The target was a HEAT repeat-containing protein from Streptomyces.

Target sequence: MLLARISAAGTPGDPAALREALHWFGKLRRGPLAQLTHLATHPDPGVREELAWAVSRWSTPGVAELLDGLADDPHPDVREAVATVRTLSQNG

Starting minibinder sequence: PPPGSPAGRMEARKRKAKGIIAQIIAVIKKGKREGLVSPDPLESFLEMLRDHQKNVRGNNADFRSIRKSLASVRKFVADFRAAAA

Predicted starting complex, target first:
């Protein structure tokens, strides 16, 4: 279950599985943002980067605040992903 | 890693793929600034970019596909500019 995997992954686990789940969520226009926000502090910068891409097309309230936090991420790839999605997104 | 090693070739491959993706992003950014990329094509471009980035991150970059995407975005912008003239 994609949601169950994401909800259970509050700790370091299988980052590849999380990135795959986030990739599938990124194909949605809306999603369960409240169940994803904890991933903004995930130790794997690839997960944090994928989170930015996943929510990039969503109109869900709270996405802008999530991206604001990721825009200040210590990893340059995460910051670059946020900058890209904001520039190219209608919601950016 | 040494440039001729398997690890070095994988790193160089990833860097090259990211460079081509950066070119796609630059074309889209310029087109958007010039009013040549409307919201519907932009959503398609974002999905395409997300898929390429995922593949590059997994060391599974498909250069033929990435180059086709670059050509498609360049053609889209050029065709829109010609139609708007």
């Amino acid at each position: 279950m994609l949601l169950a995997r994401i909800s259970a992954a509050g700790t370091p686990g299988d980052p590849a599985a999380l990135r795959e789940a986030l990739h599938w969520f990124g194909k949605l226009r809306r999603g369960p943002l409240a169940q994803l926000t904890h991933l903004a502090t995930h130790p794997d910068p690839g997960v944090r980067e994928e989170l930015a891409w996943a929510v990039s097309r969503w109109s869900t309230p709270g996405v802008a605040e999530l991206l604001d936090g990721l825009a200040d991420d210590p990893h340059p790839d995460v910051r670059e992903a946020v900058a890209t999605v904001r520039t190219l997104s209608q919601n950016g | 890693p040494p440039p001729g090693s398997p690890a070095g070739r994988m790193e160089a491959r990833k860097r090259k793929a990211k460079g081509i993706i950066a070119q796609i992003i630059a074309v889209i950014k310029k087109g958007k600034r010039e009013g040549l990329v409307s919201p519907d094509p932009l959503e398609s471009f974002l999905e395409m970019l997300r898929d390429h980035q995922k593949n590059v991150r997994g060391n599974n970059a498909d250069f033929r596909s990435i180059r086709k995407s670059l050509a498609s975005v360049r053609k889209f912008v050029a065709d829109f500019r010609a139609a708007a003239a």

All structures and binding effects described here came from computation, not from measurement.

The substitution L46A, in helix 2 of the binder, was predicted to be tolerated. Leucine had rested against target L88 and S89, whereas the shorter alanine reached only L88. Binder L49 replaced binder L42 against L88, and binder Q53 gained contacts with target E80 and T84, which may have offset the lost bulk. The starting design remained the parent sequence.

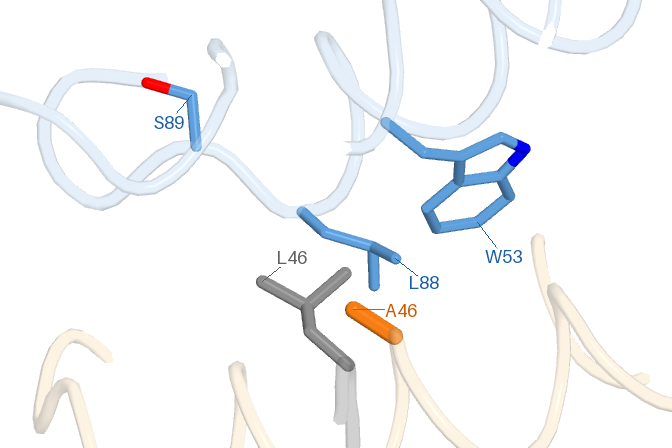
L46A beside target W53, L88 and S89, with the old side chain in gray, the new one in orange and target residues in blue. These views use one predicted model apiece and draw its polar contacts as dashes; the text goes by what most predictions agree on, which may be fewer bonds.

Predicted binding was weaker for a variant combining L49N and D51L in helix 2. Binder L49 had packed against target W53, and binder D51 had formed a salt bridge with target K27. The pair made a hydrophobic contact polar and removed a charge, but no reliable model of the complex showed which mattered. Neither substitution was kept.

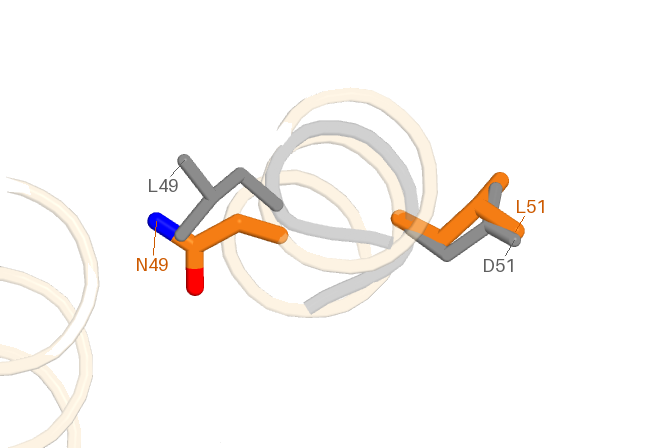
L49N and D51L, with the old binder superimposed on the new pose.

Together, I28W in helix 1 and L42K in helix 2 were predicted to diminish binding and were set aside. Both original side chains had lain against target L88. The variant could not be placed with confidence, though a bulky indole and a charged amine might each be a poor partner for that leucine.

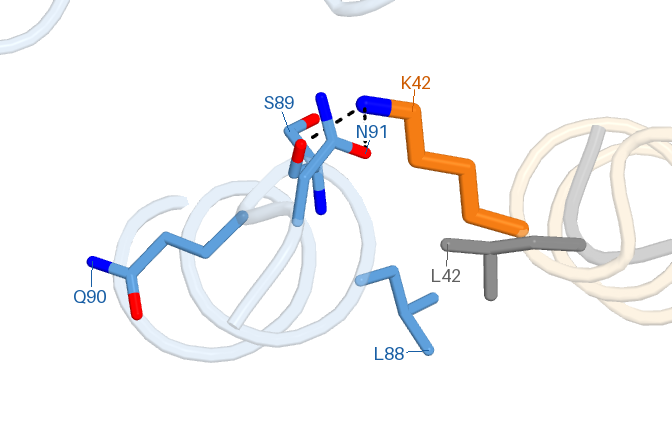
L42K near target L88, S89, Q90 and N91.

The helix 2 pair L49Y and R50K was predicted to be damaging, so the parent sequence stood. Binder L49 and R50 had shared the ring of target W53, and R50 had also hydrogen-bonded to the backbone of target G26. Tyrosine needs more room than leucine, and lysine lacks arginine's flat guanidinium group. With the new geometry uncertain, either could have been responsible.

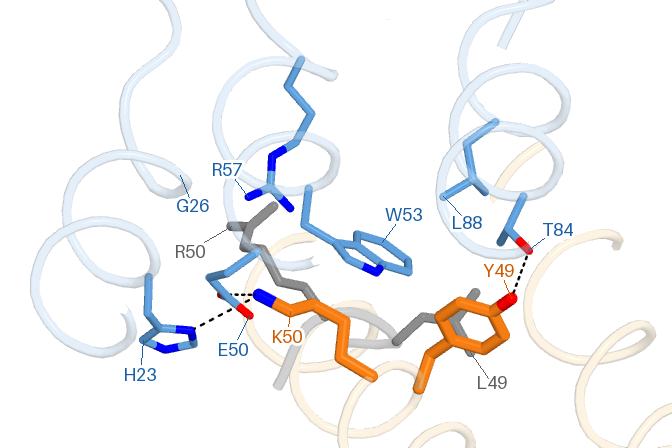
L49Y and R50K among target residues including G26, W53 and T84.

D51N, in helix 2, left predicted binding essentially unchanged and was not adopted. The neutral amide gave up the salt bridge with target K27 and only grazed target H23. That bridge apparently contributed little, as is common for ion pairs that compete with water.

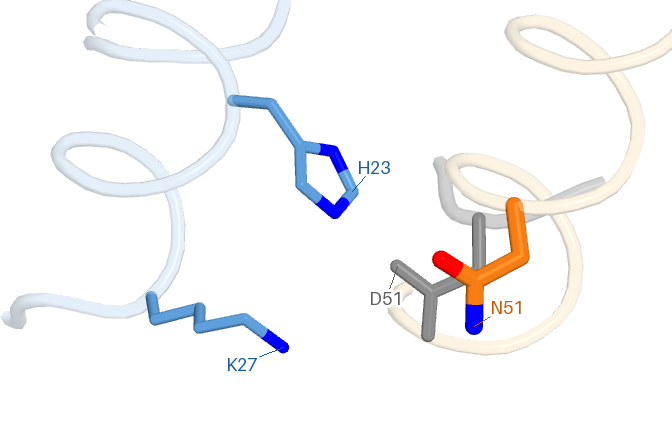
D51N beside target H23 and K27.

With K32W in helix 1 and R50V in helix 2, predicted binding was weaker. Binder K32 and R50 had donated hydrogen bonds to the target backbone at T87 and G26, respectively. Valine can neither donate such a bond through its side chain nor match arginine's reach across target W53. The modelled complex was too uncertain to apportion the loss, and both substitutions were dropped.

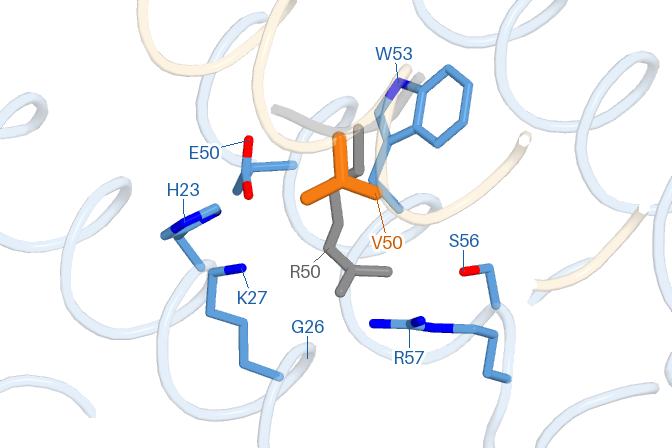
R50V with target residues including G26, K27 and W53.

The helix 1 substitution K29Q was predicted to be neutral. Glutamine lay against target T87 as lysine had, suggesting that this contact did not need a charge. New interactions elsewhere, including a salt bridge from binder K18 to target E80, brought no net benefit, and the parent sequence was retained.

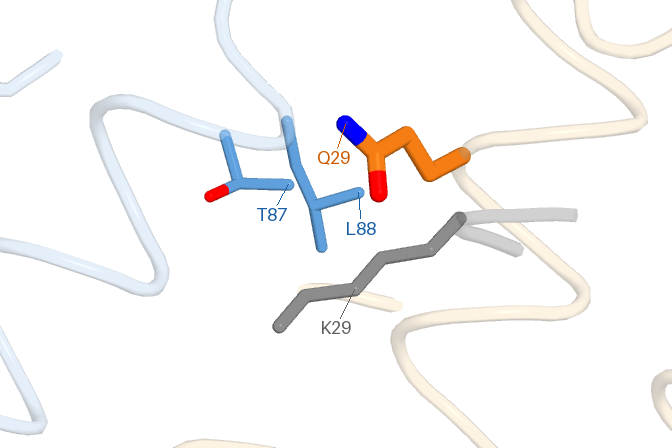
K29Q next to target T87 and L88.

A variant carrying L49K and R57K, both in helix 2, was predicted to diminish binding and was not pursued. The first put a charge where leucine had met target W53. The second preserved the charge that had paired with target E49 and E50, but offered fewer hydrogen-bonding options. No dependable structure emerged, and the two effects could not be separated.

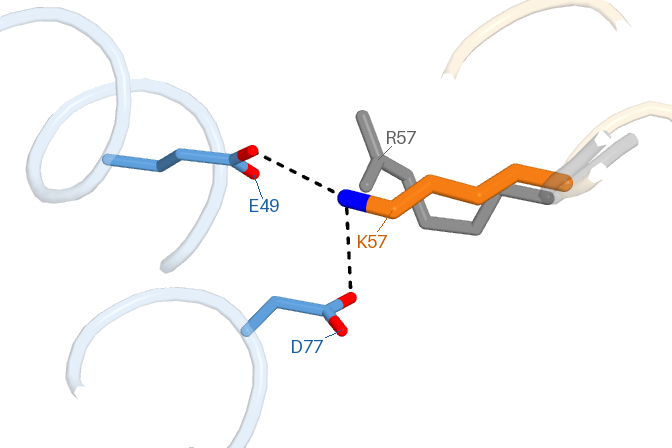
R57K near target E49 and D77, with the old binder overlaid on the new pose.

D51Q, in helix 2, was predicted to be tolerated, although the binder's placement was doubtful and its contacts could not explain the result. The outcome was at least consistent with the salt bridge to target K27 being dispensable. The parent sequence kept its aspartate.

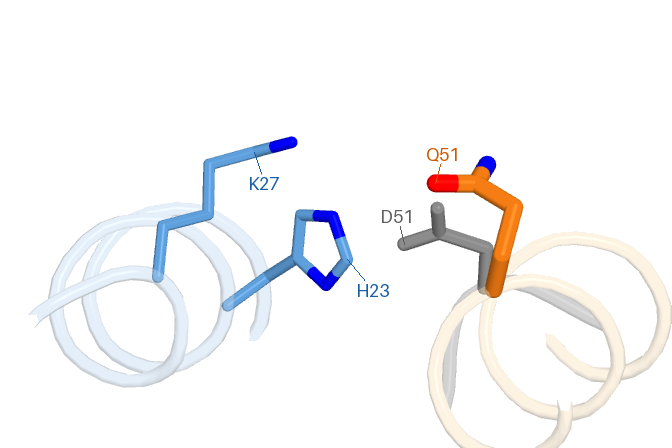
D51Q alongside target H23 and K27.

Predicted binding stayed about level with D51S, which was not carried forward. Serine made no lasting contact with the target, while binder R50 gained a hydrogen bond to target H23 and binder L42 left target L88. Three neutral, polar replacements had thus shown little need for an acid at this helix 2 position.

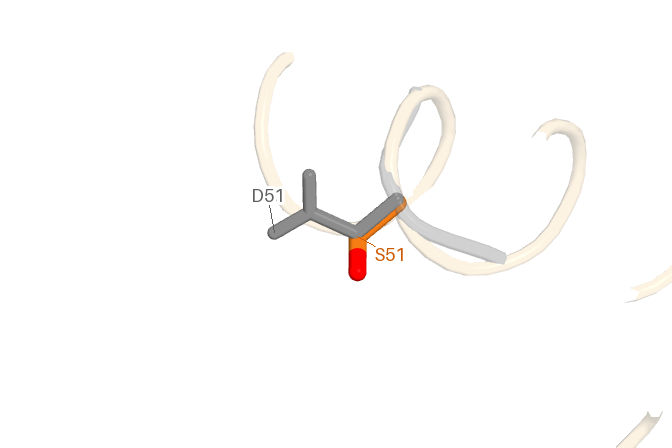
D51S, with the old binder superimposed on the new pose.

Combining R33D in helix 1 with K54Q in helix 2 was predicted to be advantageous. Binder position 33 had no persistent target contact before or after. Binder K54 had paired with target E20 and leaned on target H23, whereas glutamine hydrogen-bonded to target E50. In addition, binder K18 formed a salt bridge with target E80, and binder Q53 engaged target E80 and T84. This rearranged polar network may have helped, but similar contacts had appeared in neutral variants, and neither substitution was tested alone. The variant became the parent sequence.

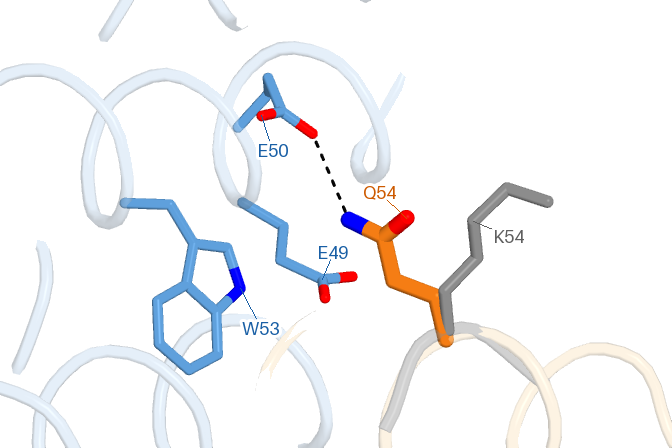
K54Q near target E49, E50 and W53, with the old binder overlaid on the new pose.

Against this new parent, I28V in helix 1 with L42F in helix 2 gave weaker predicted binding and was discarded. Both original residues had packed against target L88. The smaller valine still did, but phenylalanine only brushed it. Looser packing around that leucine was a plausible cause, evidently not made up for by a new contact between binder L46 and target R57.

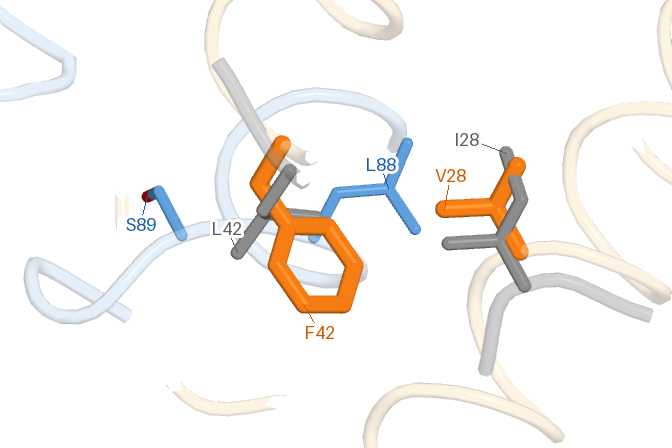
I28V and L42F around target L88 and S89.

The helix 1 substitutions K29R and K32G were together predicted to be severely damaging, and neither was retained. Binder K29 had touched target T87, while binder K32 had lain against target L88 and hydrogen-bonded to the backbone of target Q90. Glycine has no side chain for those contacts and tends to destabilize helices. That explanation remained tentative, since the complex was poorly defined and arginine might also have contributed.

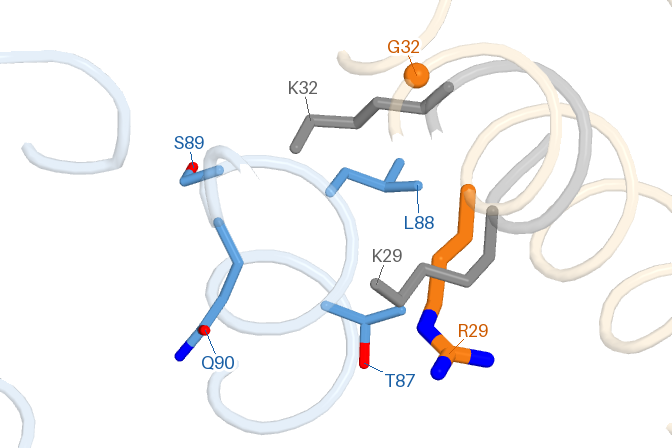
K29R and K32G beside target T87, L88, S89 and Q90.

E43A, in helix 2, was predicted to boost binding greatly. Glutamate had formed salt bridges with target R29 and R57, whereas alanine simply packed against target R57. The bridge from binder K18 to target E80 also disappeared, so the contacts alone did not explain the gain. Alanine favors helices and avoids the cost of stripping water from a carboxylate, which may have outweighed the lost ion pairs. E43A joined the parent sequence.

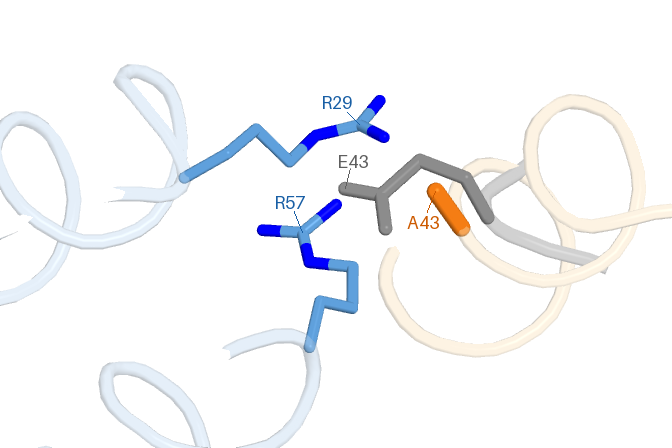
E43A facing target R29 and R57.

Predicted binding was stronger with R57N in helix 2 and F80A in helix 3, and both were carried forward. Binder R57 had formed salt bridges with target E49 and D77. Asparagine retained packing against D77 and hydrogen-bonded to target E80, which also regained its bridge with binder K18. A compact amide may have suited this acidic patch. Binder position 80 made no stable target contact in either form, but an indirect effect through the fold could not be excluded.

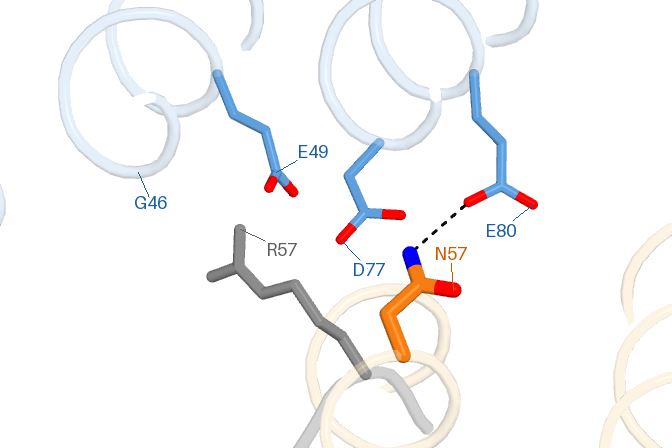
R57N among target G46, E49, D77 and E80.

Adding I28V in helix 1 and Q53R in helix 2 was predicted to diminish binding. Valine maintained contact with target L88. Arginine still packed against target W53 and formed salt bridges with target E49 and E80, but gave up glutamine's hydrogen bond to target T84. Binder Q54 and N57 also lost their hydrogen bonds to those two glutamates. Arginine may have displaced a better network, although I28V had appeared in another unfavorable pair and could itself have been costly. The parent sequence was unchanged.

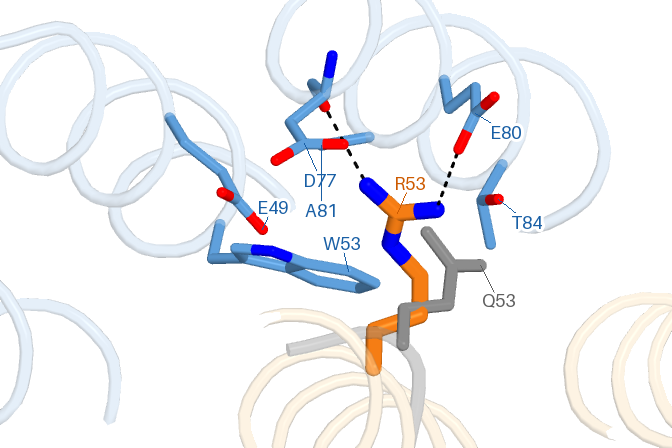
Q53R with target residues including E49, W53, E80 and T84.

K32F, in helix 1, was predicted to be tolerated but did not displace the parent sequence. In that parent, lysine lay along target L88 and S89, while phenylalanine shifted to target S89 and Q90. The position seemed able to use nonpolar surface about as well as a charged side chain.

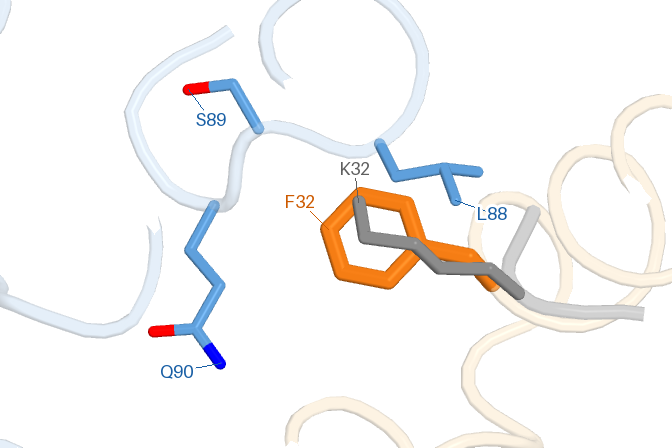
K32F next to target L88, S89 and Q90.

For I28R in helix 1 combined with R50L in helix 2, predicted binding was far weaker, and the variant was set aside. Binder I28 had contacted target L88, and binder R50 had spanned target H23, E50 and W53, forming a salt bridge with the glutamate. No trustworthy arrangement was obtained, but adding charge at a hydrophobic contact and removing it from an ion pair could both have hurt.

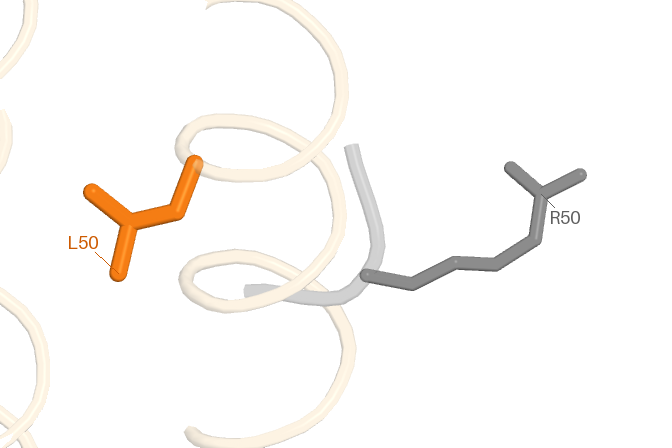
R50L, with the old binder superimposed on the new pose.

Pairing I28F in helix 1 with L49Q in helix 2 was predicted to be highly damaging. The parent's isoleucine and leucine had packed against target L88 and T84, respectively. A rigid ring might have crowded the first site, and an amide might have been too polar for the second, though the model was too uncertain to tell. Neither was kept.

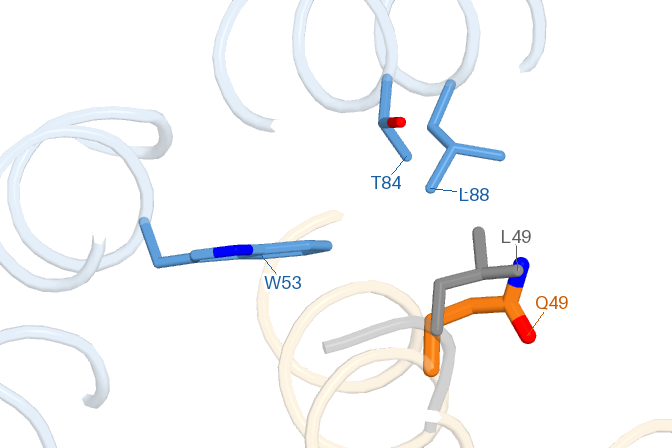
L49Q near target W53, T84 and L88.

The best design overall carried R33D, E43A, K54Q, R57N and F80A. Its predicted binding was far stronger than that of the starting design, and its interface was modelled with confidence.

Final sequence: PPPGSPAGRMEARKRKAKGIIAQIIAVIKKGKDEGLVSPDPLASFLEMLRDHQQNVNGNNADFRSIRKSLASVRKFVADARAAAA

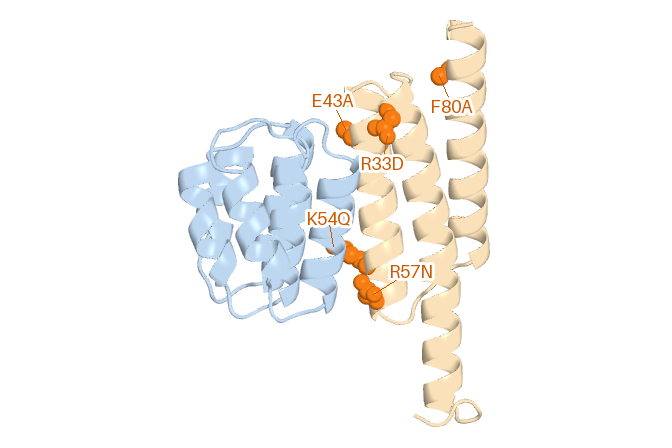
The whole final complex, with the target in pale blue, the binder in pale orange and side chains that differ from the start as orange spheres.

Taken together, the predictions favored an aliphatic face, formed by binder I25, I28, L46 and L49, over target T84, T87 and L88. Binder position 46 accepted alanine, but every variant that altered binder I28, L42 or L49 fared worse, always with a second substitution present. Beside this face, binder position 29 accepted glutamine and position 32 accepted phenylalanine.

On the polar side, the predictions favored arginine at binder position 50, against target H23, E50 and W53, and neutral amides at binder positions 53, 54 and 57, hydrogen-bonding to target T84, E49, E50 and E80. Binder K18 and D40 supplied salt bridges to target E80 and R29, and binder E47 hydrogen-bonded to target H23. The clearest single preference was for alanine over glutamate at binder position 43, opposite target R57, while binder position 51 needed no charge. Within the limits of paired substitutions, the predictions argued against charged, polar or aromatic residues at binder positions 28, 42 and 49, glycine at 32 and replacement of R50. They also gave no support to adding salt bridges for their own sake.